Designing a minibinder for a Sphingomonadaceae VOC domain-containing protein

Target sequence: MDGSAGAFGPLFQIGYVTRNIQFGLATLDGMGATRIDLLEDYRDTDGNPVMIRALSHLMLGDIEIELIEPRPDWPSVYLDALPDRSDQIALHHLGYRQPDVKAWEEVRERALASGLSIAMEGATPRARFAYLDTCDSVGHFTEIVFREESASV

Starting binder sequence: MDFLGFFSFLFLIMRFKRGGRTYVMLFRFSSDDDDDDDDVDVEIHTFPITDEDFEKLLELVSSPDFTEDDFEAILRKLRSR

Predicted complex (target, then binder):
């Protein structure tokens, strides 16, 4: 294990939540961010709302921004941080990238052993992520991410 | 979510807890056949699950060999419980 990398590895992402993704996009555009994607209006196969109405990723310099508009009437990890007004965005998480799946699993295991809980986690064939509930200590979630390295192509 | 999500995903699995129970959400992303760059459709399924069964699904979905057939097999199993 590389103890010099710190417990979580490098910070690569800032996550924000908002009641109004169009306001958030305009705000981040005004700060110089470049939008990468926007996905809206998710529903499950029964037509029921899911926890996220809209999601966008942007680049601000070398930092990835994840902007999330959760559905306020669907319980999720995104609600407690929502700002009161629809003309605001608020910090939800800081995301840290692990260099491989083994390092990610070790950080995950260490977090659980230390008494932290995982509020939400997921995977794709090429990535894993988890929100560690650090809200009581630092005021936001800590996200750990393994993302498969691109094969130079 | 955790990173750039627009072009990298075909499948996503998430766990969340509600009312003392664990649930899995399964996502399948697809492009419209008109234009791969502009539209992404998403299909979402939600089921109750044990933590132990989620860990098994997490391992399966994390595999680079995971296919649409595997995804359909998981859905069939979860629906039949």

All structures and binding changes described here are computed predictions, not measurements.

1. What's the likely effect of F54→W? Likely no real change from the baseline, which at this point is the starting binder. F54, in the binder's helix, rests against target E121. Tryptophan keeps that contact and adds a hydrogen bond, but binder V40 and L58 lose touch with target L39 and A123. The gain and losses may cancel, and F54 stays.

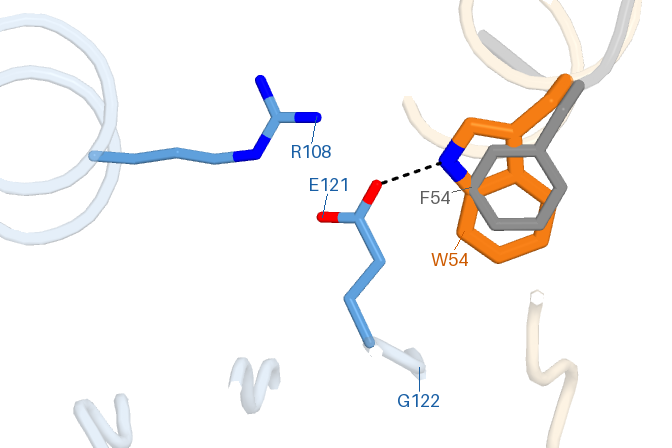
F54→W near target R108, E121 and G122, with the old side chain in gray, the new one in orange and target residues in blue. Throughout, dashed lines are the polar contacts of just the one model drawn; a bond that most other predictions lack is treated as absent in the text.

2. Does F3→R make this a worse binder than the baseline? No, it is predicted to bind about the same. F3, in the binder's opening loop, only grazes target T124. With arginine the pose shifts, and R3 lies against target I36 while binder L4 leaves it. Binder I44 also loses target Y42 and R43. The rearrangement brings no net benefit and is not kept.

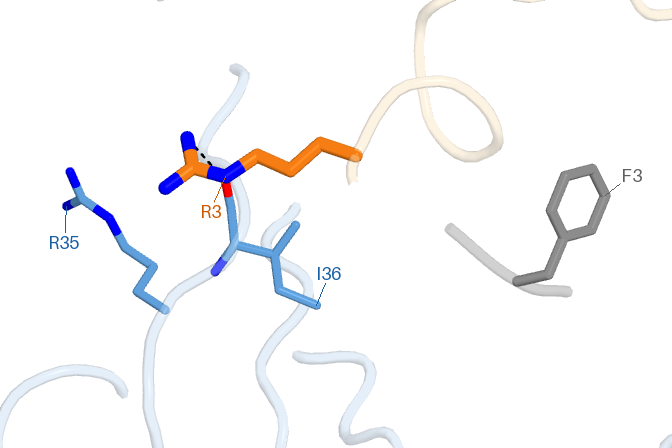
F3→R near target R35 and I36, with the old binder laid onto the new pose.

3. Is predicted binding gained or reduced with M1→I? Neither, so M1 stays. The backbone of this first binder residue hydrogen-bonds to target E66. With isoleucine it also bonds to Y131 and E143, and the residue meets F129, while binder I44 loses target R43. The extra bonds come from the backbone of a chain end, whose likely mobility may limit their value.

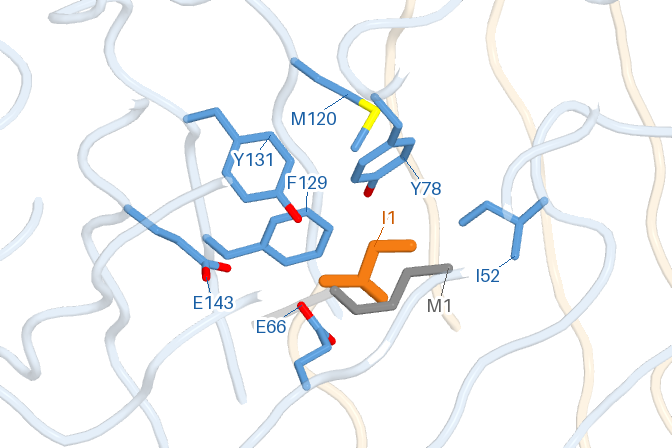
M1→I among target residues including E66, F129, Y131 and E143.

4. Are R15→P and I44→A together likely to be harmful to binding? Yes, likely very harmful, and both are discarded. The variant has no reliable modelled pose, so only the old contacts offer clues. R15, in the binder's first strand, forms a backbone hydrogen bond and a salt bridge with target E121. I44, in the third strand, bonds backbone to backbone with target T45 and nestles against Y42, R43, D44 and V50. Proline lacks the backbone NH used in strand pairing, and alanine removes most of a hydrophobic side chain, so either could be responsible.

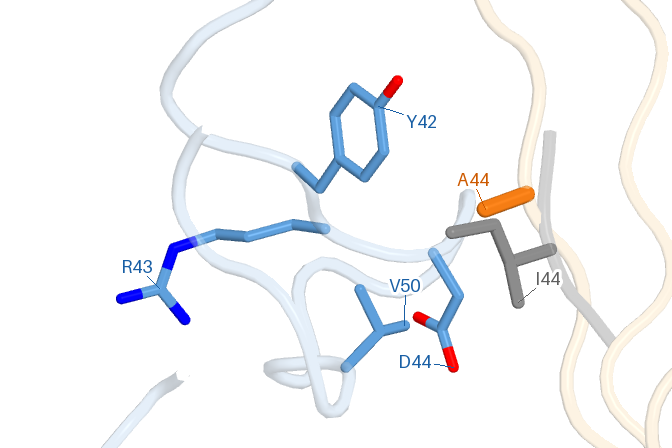
I44→A beside target Y42, R43, D44 and V50.

5. Were the binder to carry I13→Q and E55→D, how would it fare against the target? Likely worse than the baseline, so neither is kept. Glutamine preserves the first strand's backbone hydrogen bond to target A123 but loses isoleucine's snug contact with that residue. In the helix, the shorter aspartate gives up E55's salt bridge with target R108, though it also escapes the like charge of E121. New contacts from binder F16 and M25 to target M120 and M51 evidently do not compensate. The blame cannot be divided from this variant.

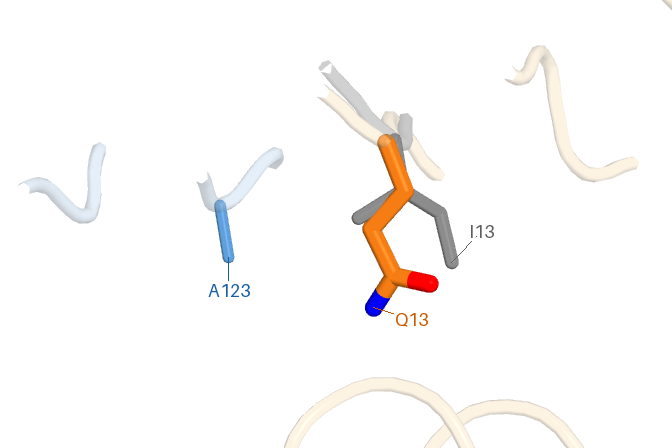
I13→Q beside target A123.

6. Weaker or stronger: the binder with L12→R? Weaker, by prediction, and L12 stays. This first-strand leucine sits against target A123, T124 and F129, a largely nonpolar patch. The arginine variant cannot be placed on the target with confidence. A long, charged side chain plausibly fits poorly in a space that suits a compact hydrophobic one.

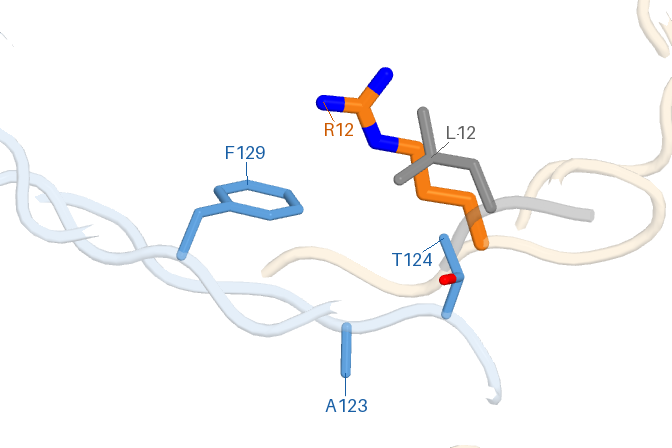
L12→R beside target A123, T124 and F129.

7. What's the likely effect of D2→V with R18→N? Likely little change, and the baseline stands. In the opening loop, D2 touches target F129 and V145, whereas valine touches A127. On the first strand, R18 only brushes target W74, and asparagine settles against P75. Binder F3 picks up target H57 while L4 loses I36. These look like even trades at the edges of the interface.

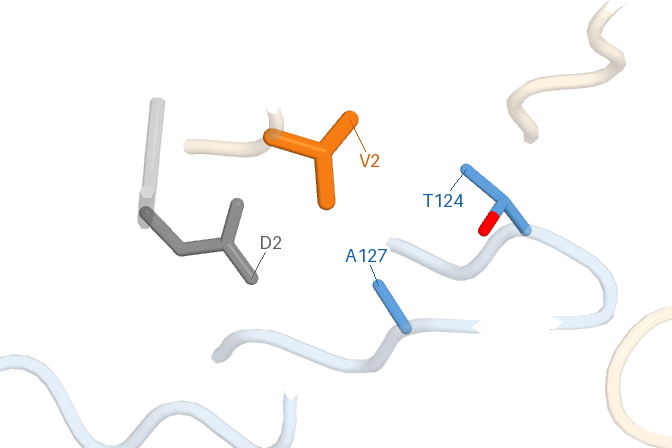
D2→V near target T124 and A127, with the old binder laid onto the new pose.

8. Is the binder worse than the baseline after E55→D and V61→F? No, it is expected to bind about the same, and neither substitution is carried forward. D55 again loses the salt bridge to target R108. Further along the helix, V61 rests on target T124, but the bulkier phenylalanine only skims A123, T124 and P125. The pose shifts, adding a backbone bond from binder V42 to target T45 and losing contacts with I36, V50 and M51. That E55→D is tolerated here casts suspicion on I13→Q in variant 5, although neither is tested alone.

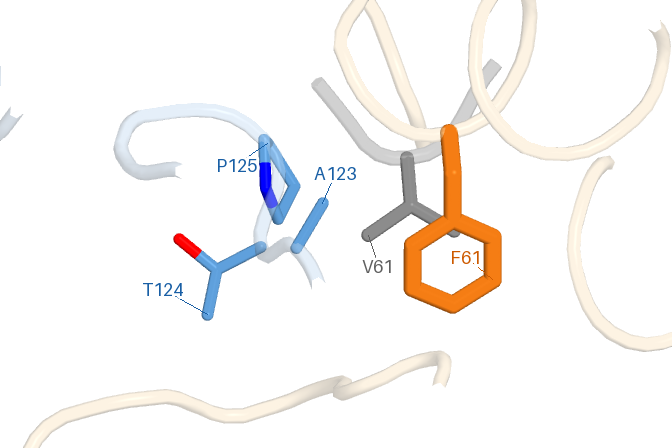
V61→F near target A123, T124 and P125.

9. Is computed binding gained or reduced with G5→D? Neither, and glycine stays. G5, in the opening loop, makes only glancing contact with target D37. Aspartate hydrogen-bonds to S152, near the end of the target chain. A bond between two probably exposed, mobile segments competes with water, which may be why it adds nothing noticeable.

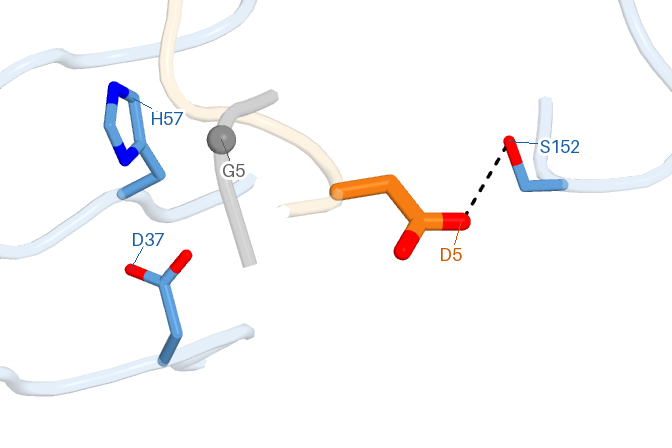
G5→D near target D37, H57 and S152.

10. Are F16→E and E59→Y likely to be harmful to binding? No, the pair is likely neutral, and it is not kept. F16, on the first strand, lies against target M51 and W74, while glutamate only brushes S76 and A119. In the helix, E59 is at the limit of reaching target R128, and tyrosine finds no lasting partner. Losing an aromatic contact might be expected to hurt, but new contacts from binder D2 to target R147 and from binder L12 to target G122 may offset it.

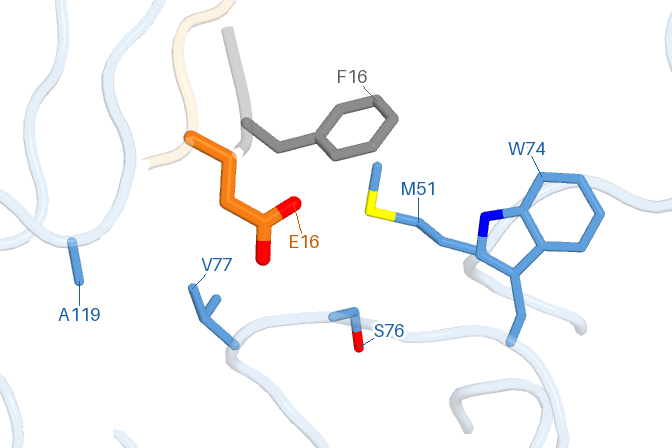
F16→E near target M51, W74, S76 and A119.

11. Were the binder to carry D37→L and L58→F, how would it fare? Likely better, and this variant becomes the baseline. In the helix, L58 touches only target A123, whereas phenylalanine spreads across W104, G122, A123 and R128. A broad ring suits this surface, where the small glycine and alanine leave room beside larger side chains. Binder D37, in an acidic loop, has no lasting target contact, and leucine just grazes the target's own D37. The contacts point toward F58, but removing a negative charge near the target's aspartate may help too, and the two substitutions are not separated.

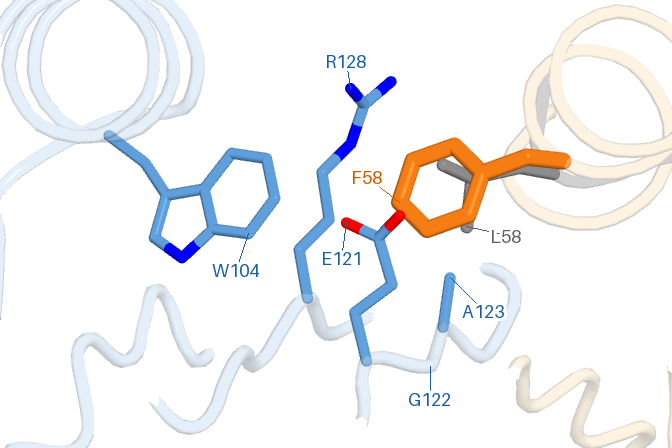
L58→F among target W104, E121, G122, A123 and R128.

12. Weaker or stronger: the binder with S62→A? Predicted stronger, so A62 joins the baseline. S62, a helical turn beyond F58, hydrogen-bonds to target R128. Alanine gives up that bond and sits against the arginine instead, while binder V61 regains a contact with target T124 that was lost in variant 11. Alanine favors helices and costs less to bury than serine, so a steadier, closer fit may outweigh the hydrogen bond.

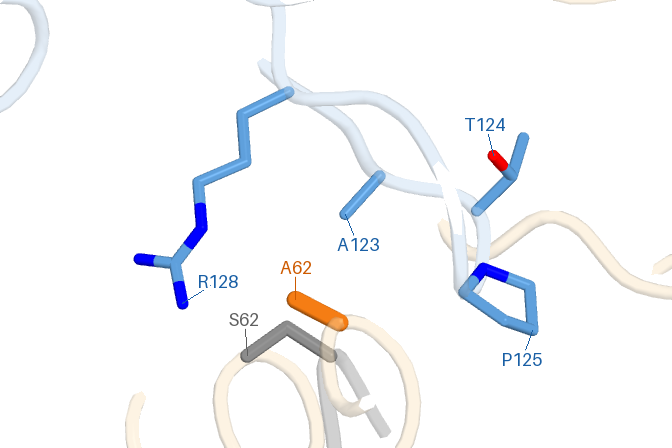
S62→A near target A123, T124, P125 and R128.

13. What's the likely effect of F6→W? Likely no real change, and F6 stays. This loop residue touches target D37 in the starting binder but has no consistent partner in the current baseline. Tryptophan finds none either, so its larger ring apparently has nothing on the target to cover.

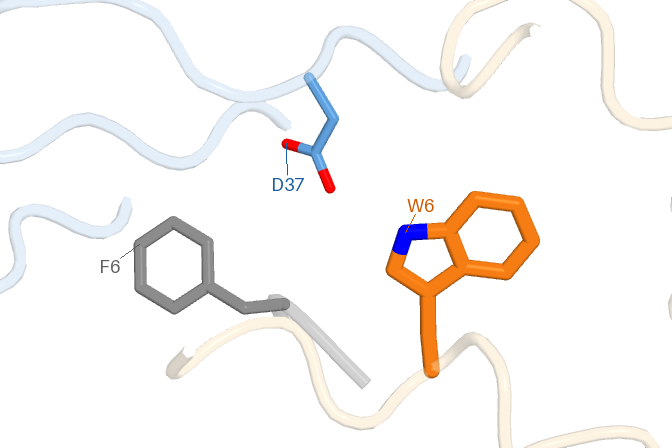
F6→W near target D37, with the old binder laid onto the new pose.

14. Does F6→M leave a worse binder than the baseline? No, modelled binding is about the same, and F6 again stays. Flexible methionine also stays clear of the target. Elsewhere, binder I44 gains a backbone hydrogen bond to target T45 and loses contact with Y42. Together with the tryptophan result, this suggests that position 6 now contributes little to the interface.

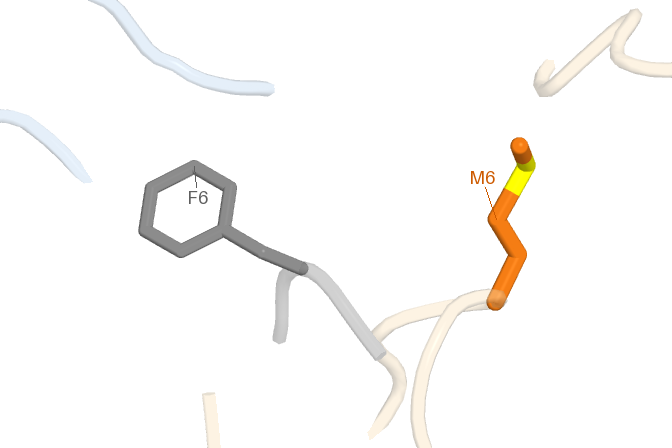
F6→M, with no target residue close enough to be drawn.

15. Is predicted binding gained or reduced with L12→F? Greatly reduced, so L12 stays. In the current baseline, this strand leucine contacts target T124 and F129. Phenylalanine keeps both and adds G122 and A123, and binder E55 forms a salt bridge with target R108 while nearing the like-charged E121. However, binder M14 loses target F129 and V61 loses T124. The contacts alone do not explain so large a drop. The ring may crowd its neighbors, and since arginine also fares poorly, the site may have little room beyond a leucine.

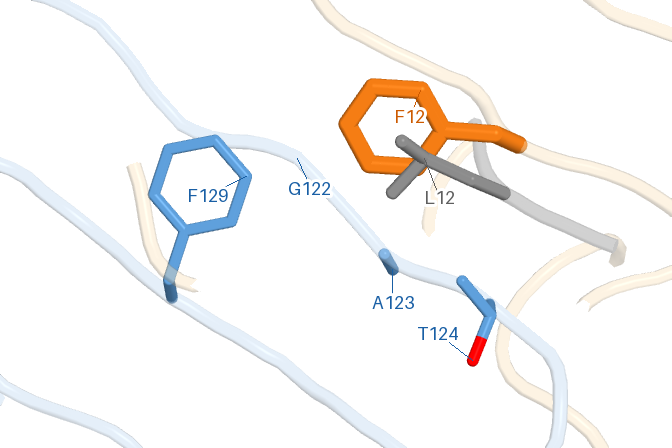
L12→F among target G122, A123, T124 and F129.

16. Is R15→N likely to be harmful to binding? No, it is likely beneficial, and N15 is kept. R15 makes a salt bridge with target E121 but also lies near the positively charged R108. Asparagine gives up both interactions, preserves the strand's backbone bond to E121 and adds a side-chain hydrogen bond to that residue's backbone. Relief from repulsion and the new bond probably outweigh the salt bridge, even though binder M14 and R18 lose contact with target F129 and W74. Unlike the proline in variant 4, asparagine retains the backbone NH.

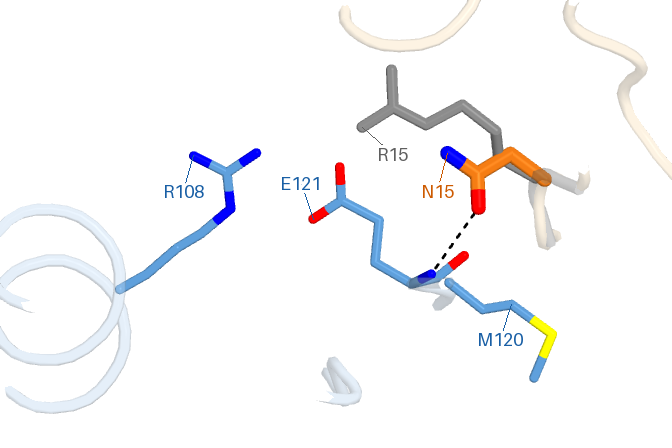
R15→N beside target R108, M120 and E121.

The best design overall carries R15→N, D37→L, L58→F and S62→A. It is predicted to bind far better than the starting binder, and its interface is modelled with confidence.

Final binder sequence: MDFLGFFSFLFLIMNFKRGGRTYVMLFRFSSDDDDDLDDVDVEIHTFPITDEDFEKLFELVASPDFTEDDFEAILRKLRSR

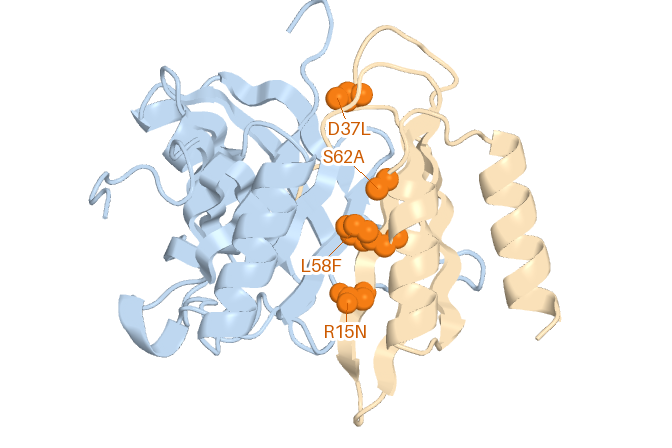
The whole final complex, with the target in pale blue, the binder in pale orange and the side chains that differ from the start as orange spheres.

What does this target want from a binder? The predictions favor a strand paired with target E121 to A123 through the backbones of binder positions 13 and 15. They favor leucine at 12, against target T124 and F129, and a neutral hydrogen-bonding side chain such as asparagine at 15. On the helix, they favor a small nonpolar residue at 62 against target R128 and probably an aromatic ring at 58 reaching W104. Isoleucine is the cautious choice both at 13 and at 44, which holds the target loop around Y42 to V50, though each is changed only alongside another substitution.

The predictions argue against arginine or phenylalanine at 12, a positive charge at 15 near target R108, and combining proline at 15 with alanine at 44. Substitutions in the opening loop make little computed difference, and an added hydrogen bond or contact does not by itself mean better predicted binding.